The nanobody covered a largely helical, tyrosine-rich patch and its neighbouring loops on the target, a Wadjet protein JetD C-terminal domain-containing protein from Corynebacterium. The sequence shown may be just one domain of that protein. All structures and outcomes here came from computation, and none was measured in an experiment.

Target sequence: MPPSHRWLASKVVLYWEDLDSYGLYILDTVRKYLPHTRSVLMDIDTARDHDALAVEEPNPSRFTPARLTSGEADALDYLRSHSAGGCLRIEQERIVFDYAVERLRGV

Starting binder, a 116-residue nanobody (VHH): QVQLVESGGGLVQPGGRLRLSCAASGFTFSQSFMQWYRQSPGTERELVAAIIVGLGLPDYGDSVKGRFTISRDNAKTTVYLEMNSLKPEDTATYYCSAVYRSNPYWGRGTQVTVSS

Predicted starting complex, target first:
């Protein structure tokens, strides 16, 4: 039986949180240690497709991204620029059930 | 009832050390993102350090890298900030913050003064 620690080191980690500054900050931090982490529905296309669901994020982070994909970094820029000095939040619970189910079915 | 209670602040000479504690209750500690912020009069709050509690993964602001260490004790639901090589510019009120279920919570703060 192969060592369990080598099995874990080769796994792709999926990350899915609210699309907001803290969700992206946590992803950035996770990617420092787990560089193959892939986000689910946390990119610019998702942000634009769900703009009508956006609300103000309370007390957003001002972190500077270092380990986001271009799509994720563009999402952060989008959310920040469409808020008056803060950041928008798109709750994954609001967008996600129908959209995520379609993705999980592999269509 | 989320509660965040900071302790361990005080007066220390430059080059000194302090350890701050943040005792947390009222939420699932392992599912939180815990942070230390600091603020001096007339300035905005500055992120000092953060930790993904469930994974034990830290992050640091540039001004404290190599000098400060964030850690947690799951059994005590407590986050620590070990501060070494303290400088007068580290003088501030230090606030513990928890992000839990996308909501930030704040402690009352503890004063750290670094002075000759």
């Amino acid at each position: 039986m192969p060592p369990s620690h080598r099995w874990l080191a080769s796994k792709v980690v999926l990350y899915w949180e609210d699309l907001d500054s803290y969700g992206l900050y946590i992803l950035d931090t996770v990617r420092k240690y787990l560089p193959h982490t892939r986000s689910v529905l946390m990119d610019i296309d998702t942000a634009r497709d769900h703009d009508a669901l956006a609300v103000e994020e309370p007390n957003p982070s001002r972190f500077t991204p270092a380990r986001l994909t271009s799509g994720e970094a563009d999402a952060l820029d989008y959310l920040r620029s469409h808020s008056a000095g803060g950041c928008l939040r798109i709750e994954q619970e609001r967008i996600v059930f129908d959209y995520a189910v379609e993705r999980l079915r592999g269509v | 009832q989320v509660q965040l209670v900071e302790s361990g602040g005080g007066l220390v000479q430059p080059g000194g050390r302090l350890r701050l504690s943040c005792a947390a209750s009222g939420f699932t500690f392992s599912q939180s993102f815990m942070q230390w912020y600091r603020q001096s009069p007339g300035t905005e709050r500055e992120l000092v350090a953060a930790i993904i509690v469930g994974l034990g993964l830290p992050d640091y602001g540039d001004s404290v890298k190599g000098r400060f260490t964030i850690s947690r004790d799951n059994a005590k639901t407590t986050v620590y900030l070990e501060m070494n090589s303290l400088k007068p510019e580290d003088t501030a009120t230090y606030y513990c913050s928890a992000v839990y279920r996308s909501n930030p919570y704040w402690g009352r703060g503890t004063q750290v003064t670094v002075s000759s």

Residues are numbered sequentially along each chain, not by an antibody scheme. In the starting model, the binder's CDR1, CDR2 and nearby framework lay against the target's helical Y22, Y25, I26, T29, V30 and Y33. CDR3 also touched target Y22 and reached the loop residues D18, P58, N59 and R89. Every edit was to the binder, and each trial was compared with the parent, meaning the best design up to that point.

## Trial 1: Q35V

Binder Q35, in CDR1, lay against target Y22 and formed a hydrogen bond with it. Changing it to valine was predicted to impair binding, and the variant could not be placed reliably on the target. Valine is shorter and has no polar group, so losing the hydrogen bond was a plausible cause. The starting design remained the parent.

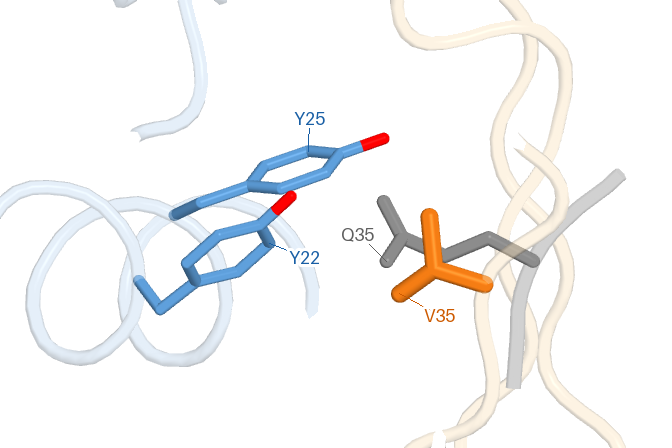
Q35V beside target Y22 and Y25, with the old side chain in gray, the new one in orange and target residues in blue. Each close-up shows one of several predicted models, with close polar atoms joined by dashes; the text counts only contacts that most of the models share.

## Trial 2: L57T + V99L

Binder L57, in CDR2, rested on target Y33, while V99, in CDR3, rested on target Y22. The double edit underperformed in silico and was dropped. Its position on the target was uncertain. Threonine offers less nonpolar surface than leucine, and leucine needs more room than valine, but the two effects could not be separated.

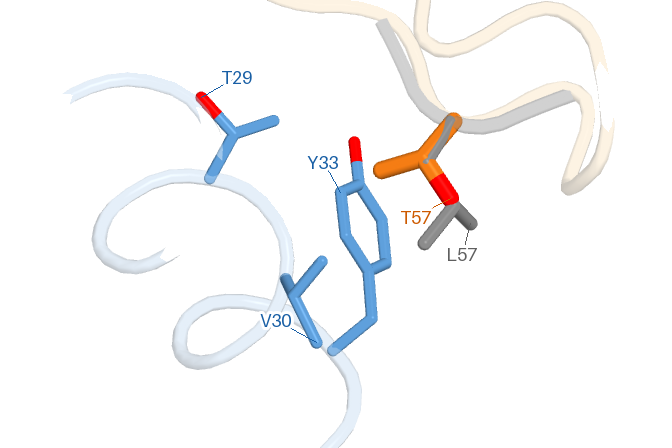
L57T near target T29, V30 and Y33, with the variant laid onto the earlier design's pose.

## Trial 3: P58I + S102G

Binder P58, in CDR2, touched target Y33 and hydrogen-bonded to it through the backbone. Binder S102, in CDR3, had a hydrogen bond to target D18 and a backbone one to R89. With both replaced, predicted affinity fell, and the parent stayed. No dependable binding mode emerged. Removing a proline and introducing a glycine can each loosen a loop, so either edit might have been responsible.

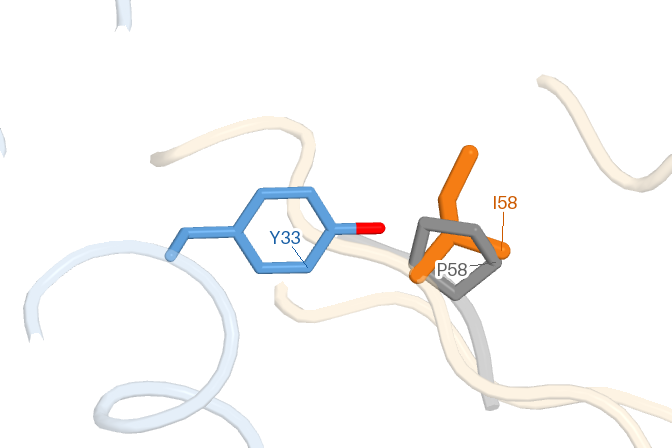
P58I next to target Y33.

## Trial 4: Q35V + P104R

This trial again removed the glutamine bonded to target Y22, and also replaced binder P104, which sat in CDR3 against target P58 and N59. The modelled interface deteriorated, and neither edit was kept. The docking was too uncertain to read contacts from. Since Q35V had been unfavorable alone, the result said little about arginine at 104.

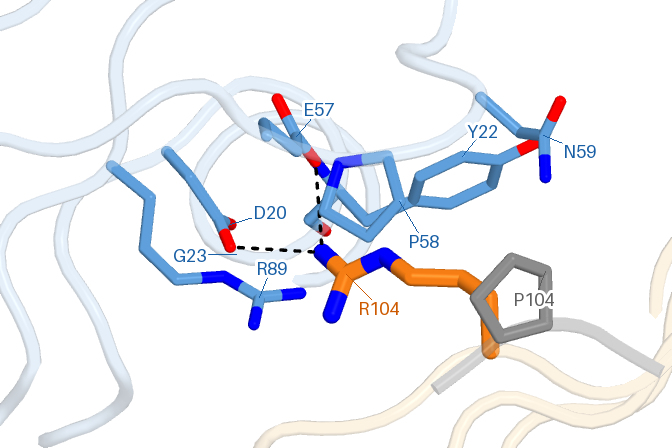
P104R among target D20, Y22, G23, E57, P58, N59 and R89.

## Trial 5: F33I

The ring of binder F33, in CDR1, spanned target Y22, Y25 and I26. Isoleucine here lowered predicted affinity and was discarded. The model settled on no clear arrangement for the complex. Although still hydrophobic, isoleucine probably could not stand in for a broad, flat ring against two tyrosines.

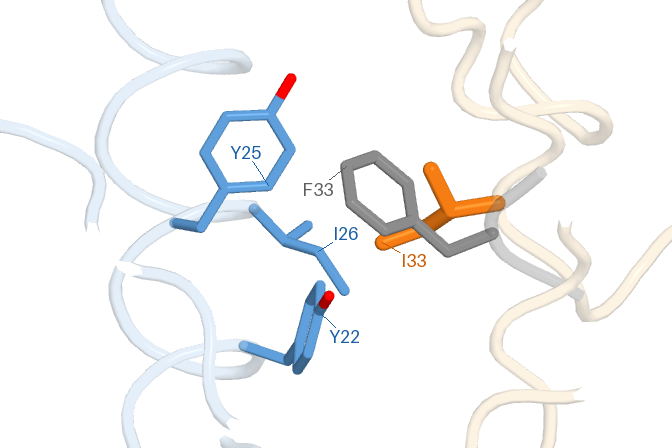
F33I facing target Y22, Y25 and I26.

## Trial 6: P104T

Binder P104, which touched target P58 and N59, was changed on its own to threonine. The variant outperformed the starting design in silico and became the parent. T104 kept the contact with target N59 but not the one with P58, so the contacts did not explain the gain. Releasing proline's backbone constraint may have let CDR3 settle more comfortably.

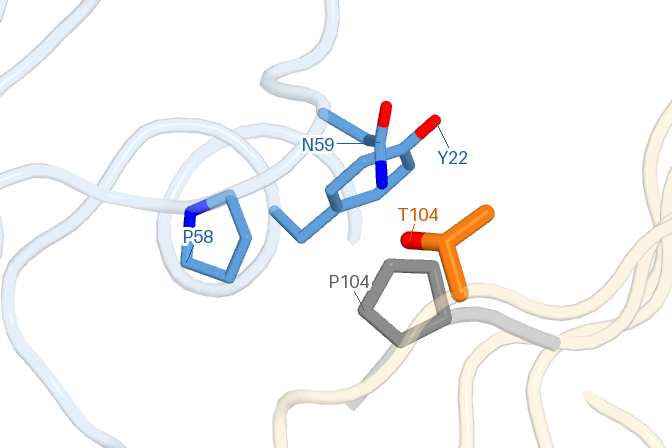
P104T near target Y22, P58 and N59.

## Trial 7: P58I

Isoleucine alone now replaced binder P58, which met target Y33 through both packing and a backbone hydrogen bond. Predicted affinity fell sharply, and the edit was rejected. There was no trustworthy model of the bound state. A backbone bond can in principle survive a side-chain change, but proline may have held CDR2 in the shape that this bond required.

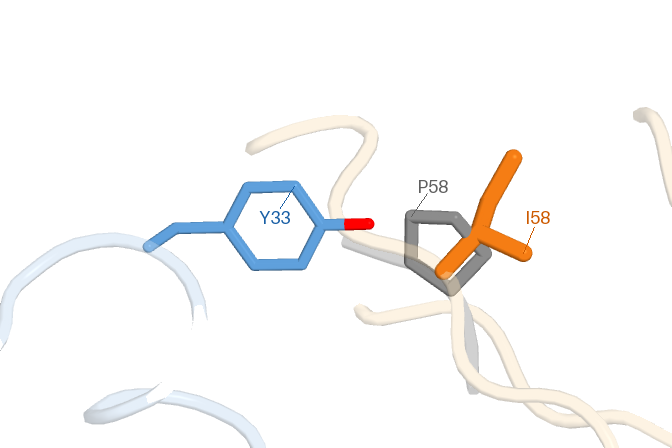
P58I alongside target Y33.

## Trial 8: D59G + S102T

In the current parent, binder D59 in CDR2 lay against target Y25, hydrogen-bonded to it and formed a salt bridge with target K32. Binder S102 still bonded to target D18 and R89. The pair of edits was predicted to impair binding severely and was not carried forward. The binder's placement became doubtful. Glycine removed the whole carboxylate side chain, while threonine added a branch beside the hydroxyl, and either could have contributed.

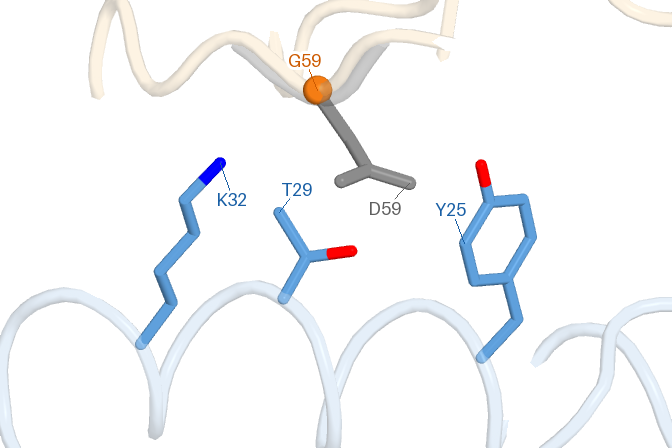
D59G near target Y25, T29 and K32, with the variant superimposed on the earlier design's pose.

## Trial 9: L57I

Binder L57, in contact with target Y33, was exchanged for its isomer isoleucine. The modelled interface deteriorated markedly, so leucine stayed. The variant found no convincing seat on the target. Size and hydrophobicity were essentially unchanged, which pointed to shape: isoleucine branches at the β-carbon, close to the backbone, and may have fitted the loop or the tyrosine poorly.

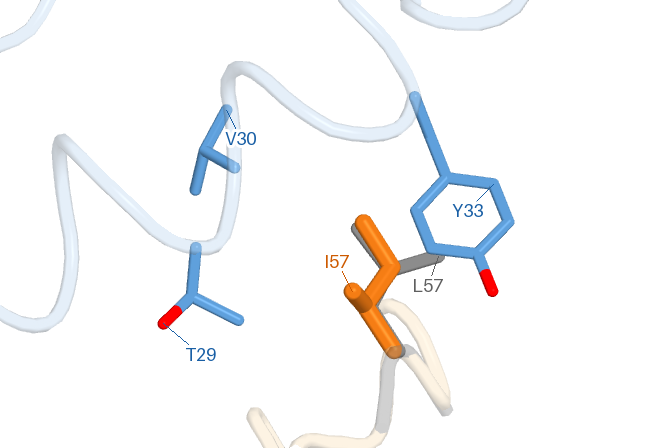
L57I beside target T29, V30 and Y33.

## Trial 10: S102A

This edit removed the hydroxyl from binder S102, the residue hydrogen-bonded to target D18 and, by its backbone, to R89. The variant underperformed in silico and was set aside. A102 retained the backbone bond to R89 but lost the bond to D18, suggesting that a hydrogen-bond donor facing this aspartate was useful.

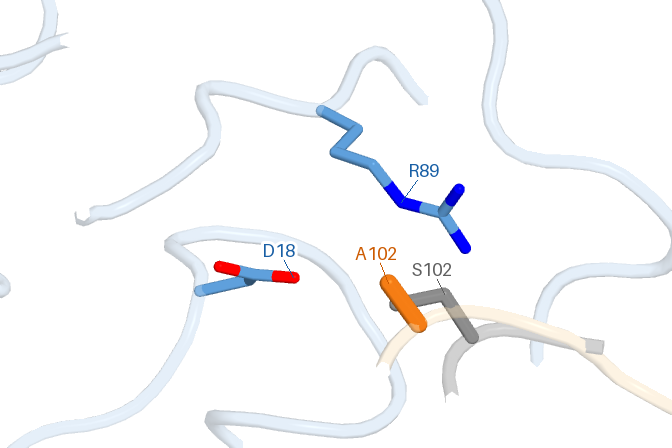
S102A with target D18 and R89.

## Trial 11: S102R

The same serine, with its bonds to target D18 and R89, was next changed to arginine. Predicted affinity rose substantially, and the design carrying P104T + S102R became the parent. Binder R102 formed salt bridges with target D18, E91 and E93, and lay against R89 and E91. Its long, positively charged side chain reached acidic groups that serine had not engaged. That attraction apparently outweighed the nearby positive charge of target R89 and the loss of the backbone bond.

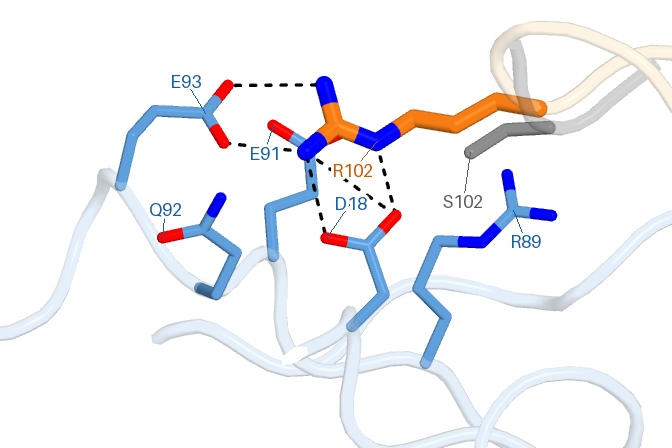
S102R among target D18, R89, E91, Q92 and E93.

## Trial 12: L57T

Threonine was tried alone in place of binder L57, the leucine resting on target Y33. This variant underperformed the parent by a wide margin in silico and was dropped. T57 touched target T29 instead, and the binder shifted. The backbone bond from binder P58 to target Y33 disappeared, as did the salt bridge from binder R102 to target E91. Threonine is β-branched like isoleucine, again suggesting a shape problem, here with effects reaching as far as CDR3.

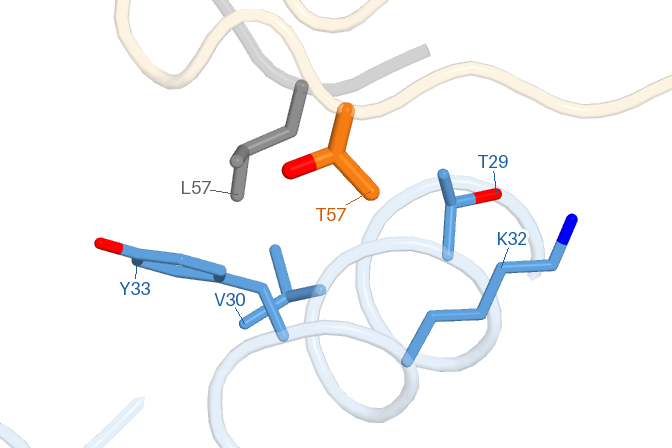
L57T near target T29, V30, K32 and Y33.

## Trial 13: F33I

Binder F33, still spanning target Y22, Y25 and I26, was changed to isoleucine in the current parent. The edit was predicted to impair binding greatly, and phenylalanine was retained. I33 touched target Y25 and I26 but no longer Y22. Binder L57 gained a contact with target V30, while binder L47 lost target Y25 and binder P58 lost its packing against target Y33. The ring therefore seemed to help seat its neighbours as well as cover Y22.

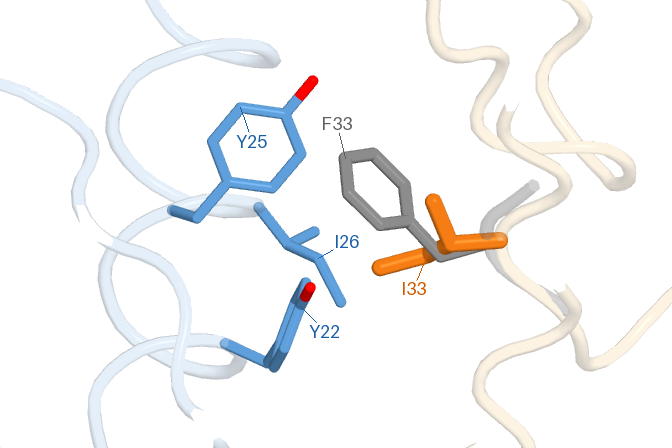
F33I against target Y22, Y25 and I26.

## Trial 14: D59S

Serine replaced binder D59, the partner of target Y25 and K32. A steep fall in predicted affinity followed, leaving the parent unchanged. The complex could not be modelled with confidence. Serine can hydrogen-bond, but it is shorter and uncharged, so the position probably needed aspartate's reach, its charge or both. The earlier result with glycine was consistent with this.

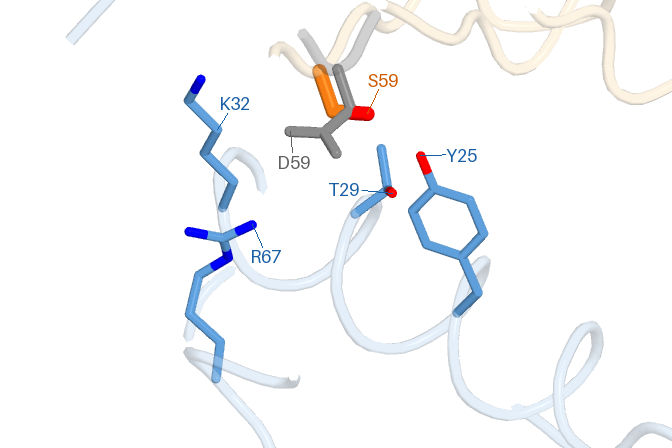
D59S near target Y25, T29, K32 and R67.

## Trial 15: V99T + T104S

Both edits lay in CDR3, where binder V99 touched target Y22 and binder T104 touched target N59. The modelled interface deteriorated, and the pair was discarded. T99 and S104 kept the same partners, so the contacts offered no explanation. Each edit removed a methyl group, in the first case exchanging it for a hydroxyl, and reduced nonpolar packing at either site was a possible cause.

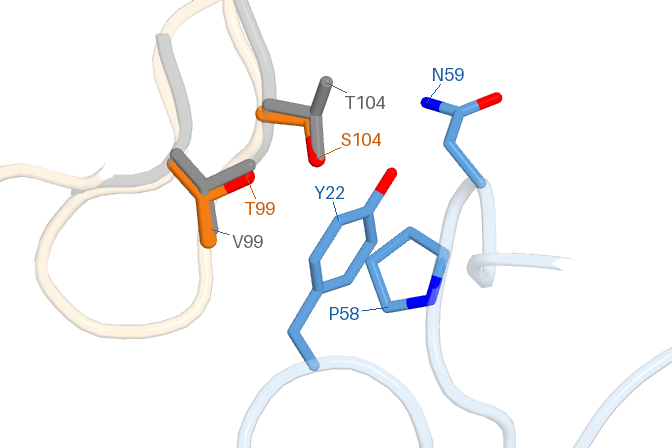
T104S and V99T with target Y22, P58 and N59.

## Trial 16: G54I + R102S

Binder G54, in CDR2, had no consistent contact with the target, whereas binder R102 formed salt bridges with target D18, E91 and E93. Together the edits caused a large drop in predicted affinity, and neither was kept. I54 also made no lasting contact, and S102 returned to its hydrogen bonds with target D18 and R89. Given trial 11, losing the salt bridges was the likely cause, although a cost from G54I could not be excluded.

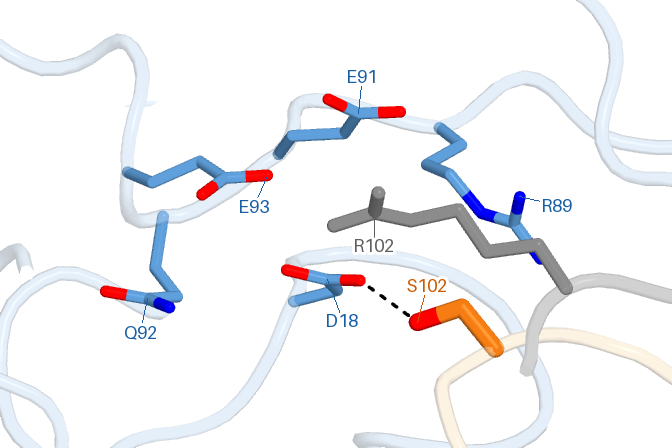
R102S among target D18, R89, E91, Q92 and E93.

## Trial 17: I52R

Binder I52, in CDR2, nestled against target I26 and T29. With arginine in its place, the modelled interface deteriorated badly, and the parent stood. No reliable bound arrangement was found. A long, charged side chain probably suited this largely nonpolar spot poorly, since burying a charge without a close partner is costly.

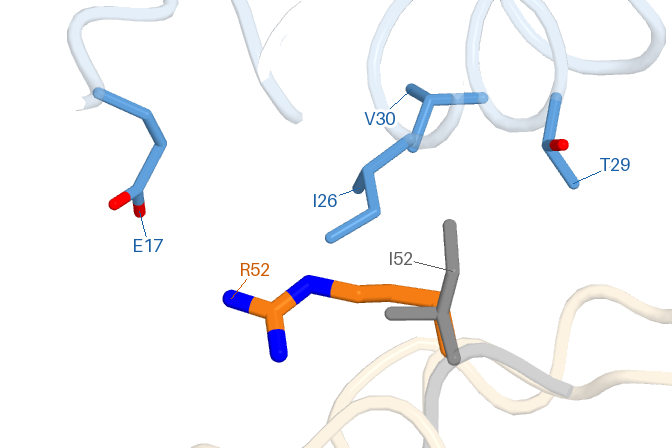
I52R near target E17, I26, T29 and V30.

## Trial 18: L55M + L57Y

In CDR2, binder L55 had no stable contact with the target, and binder L57 rested on target Y33. The combination was predicted to improve binding and became the parent. M55 only grazed target V30, while Y57 kept the contact with target Y33 and extended to L34. Tyrosine, like leucine, is unbranched at the β-carbon, and its ring offers more packing surface. That may explain the gain, but neither edit was tested alone, so the credit belonged to the pair.

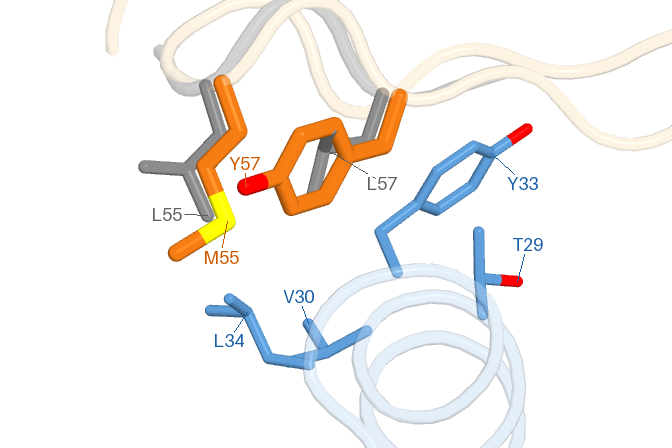
L57Y and L55M beside target T29, V30, Y33 and L34.

## The resulting design

The best design overall came from trial 18 and carried L55M + L57Y + S102R + P104T. It far outperformed the starting nanobody in silico, and its interface was modelled with confidence.

Final sequence: QVQLVESGGGLVQPGGRLRLSCAASGFTFSQSFMQWYRQSPGTERELVAAIIVGMGYPDYGDSVKGRFTISRDNAKTTVYLEMNSLKPEDTATYYCSAVYRRNTYWGRGTQVTVSS

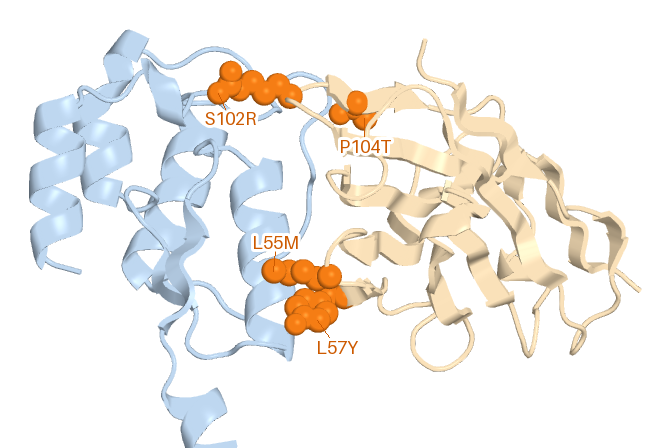
The whole final complex, with the target in pale blue, the binder in pale orange and the side chains that differ from the start as orange spheres.

## What this target wants from a binder

Around target Y22, Y25 and I26, the predictions favored an aromatic ring at binder position 33 and a hydrogen-bonding glutamine at 35. Binder Y37 also bonded to target Y22, and L47 and A50 lay against target Y25, though none of these was varied. Binder V99 stayed against target Y22, with its replacements tested only in pairs.

Along target I26 to L34, the predictions favored a hydrophobic residue at binder 52, proline at 58 and aspartate at 59, the last serving both target Y25 and K32. Binder 57 suited a bulky side chain without β-branching: leucine or, together with M55, tyrosine.

At target D18, E91 and E93, they favored a long, positive side chain, and arginine at binder 102 gave the largest predicted gain of any trial. Threonine was preferred to proline at binder 104, beside target N59, for reasons that remained unclear.

The predictions argued against isoleucine at binder 33 or 58, valine at 35, arginine at 52, β-branched residues at 57, and small, uncharged side chains at 59 or 102.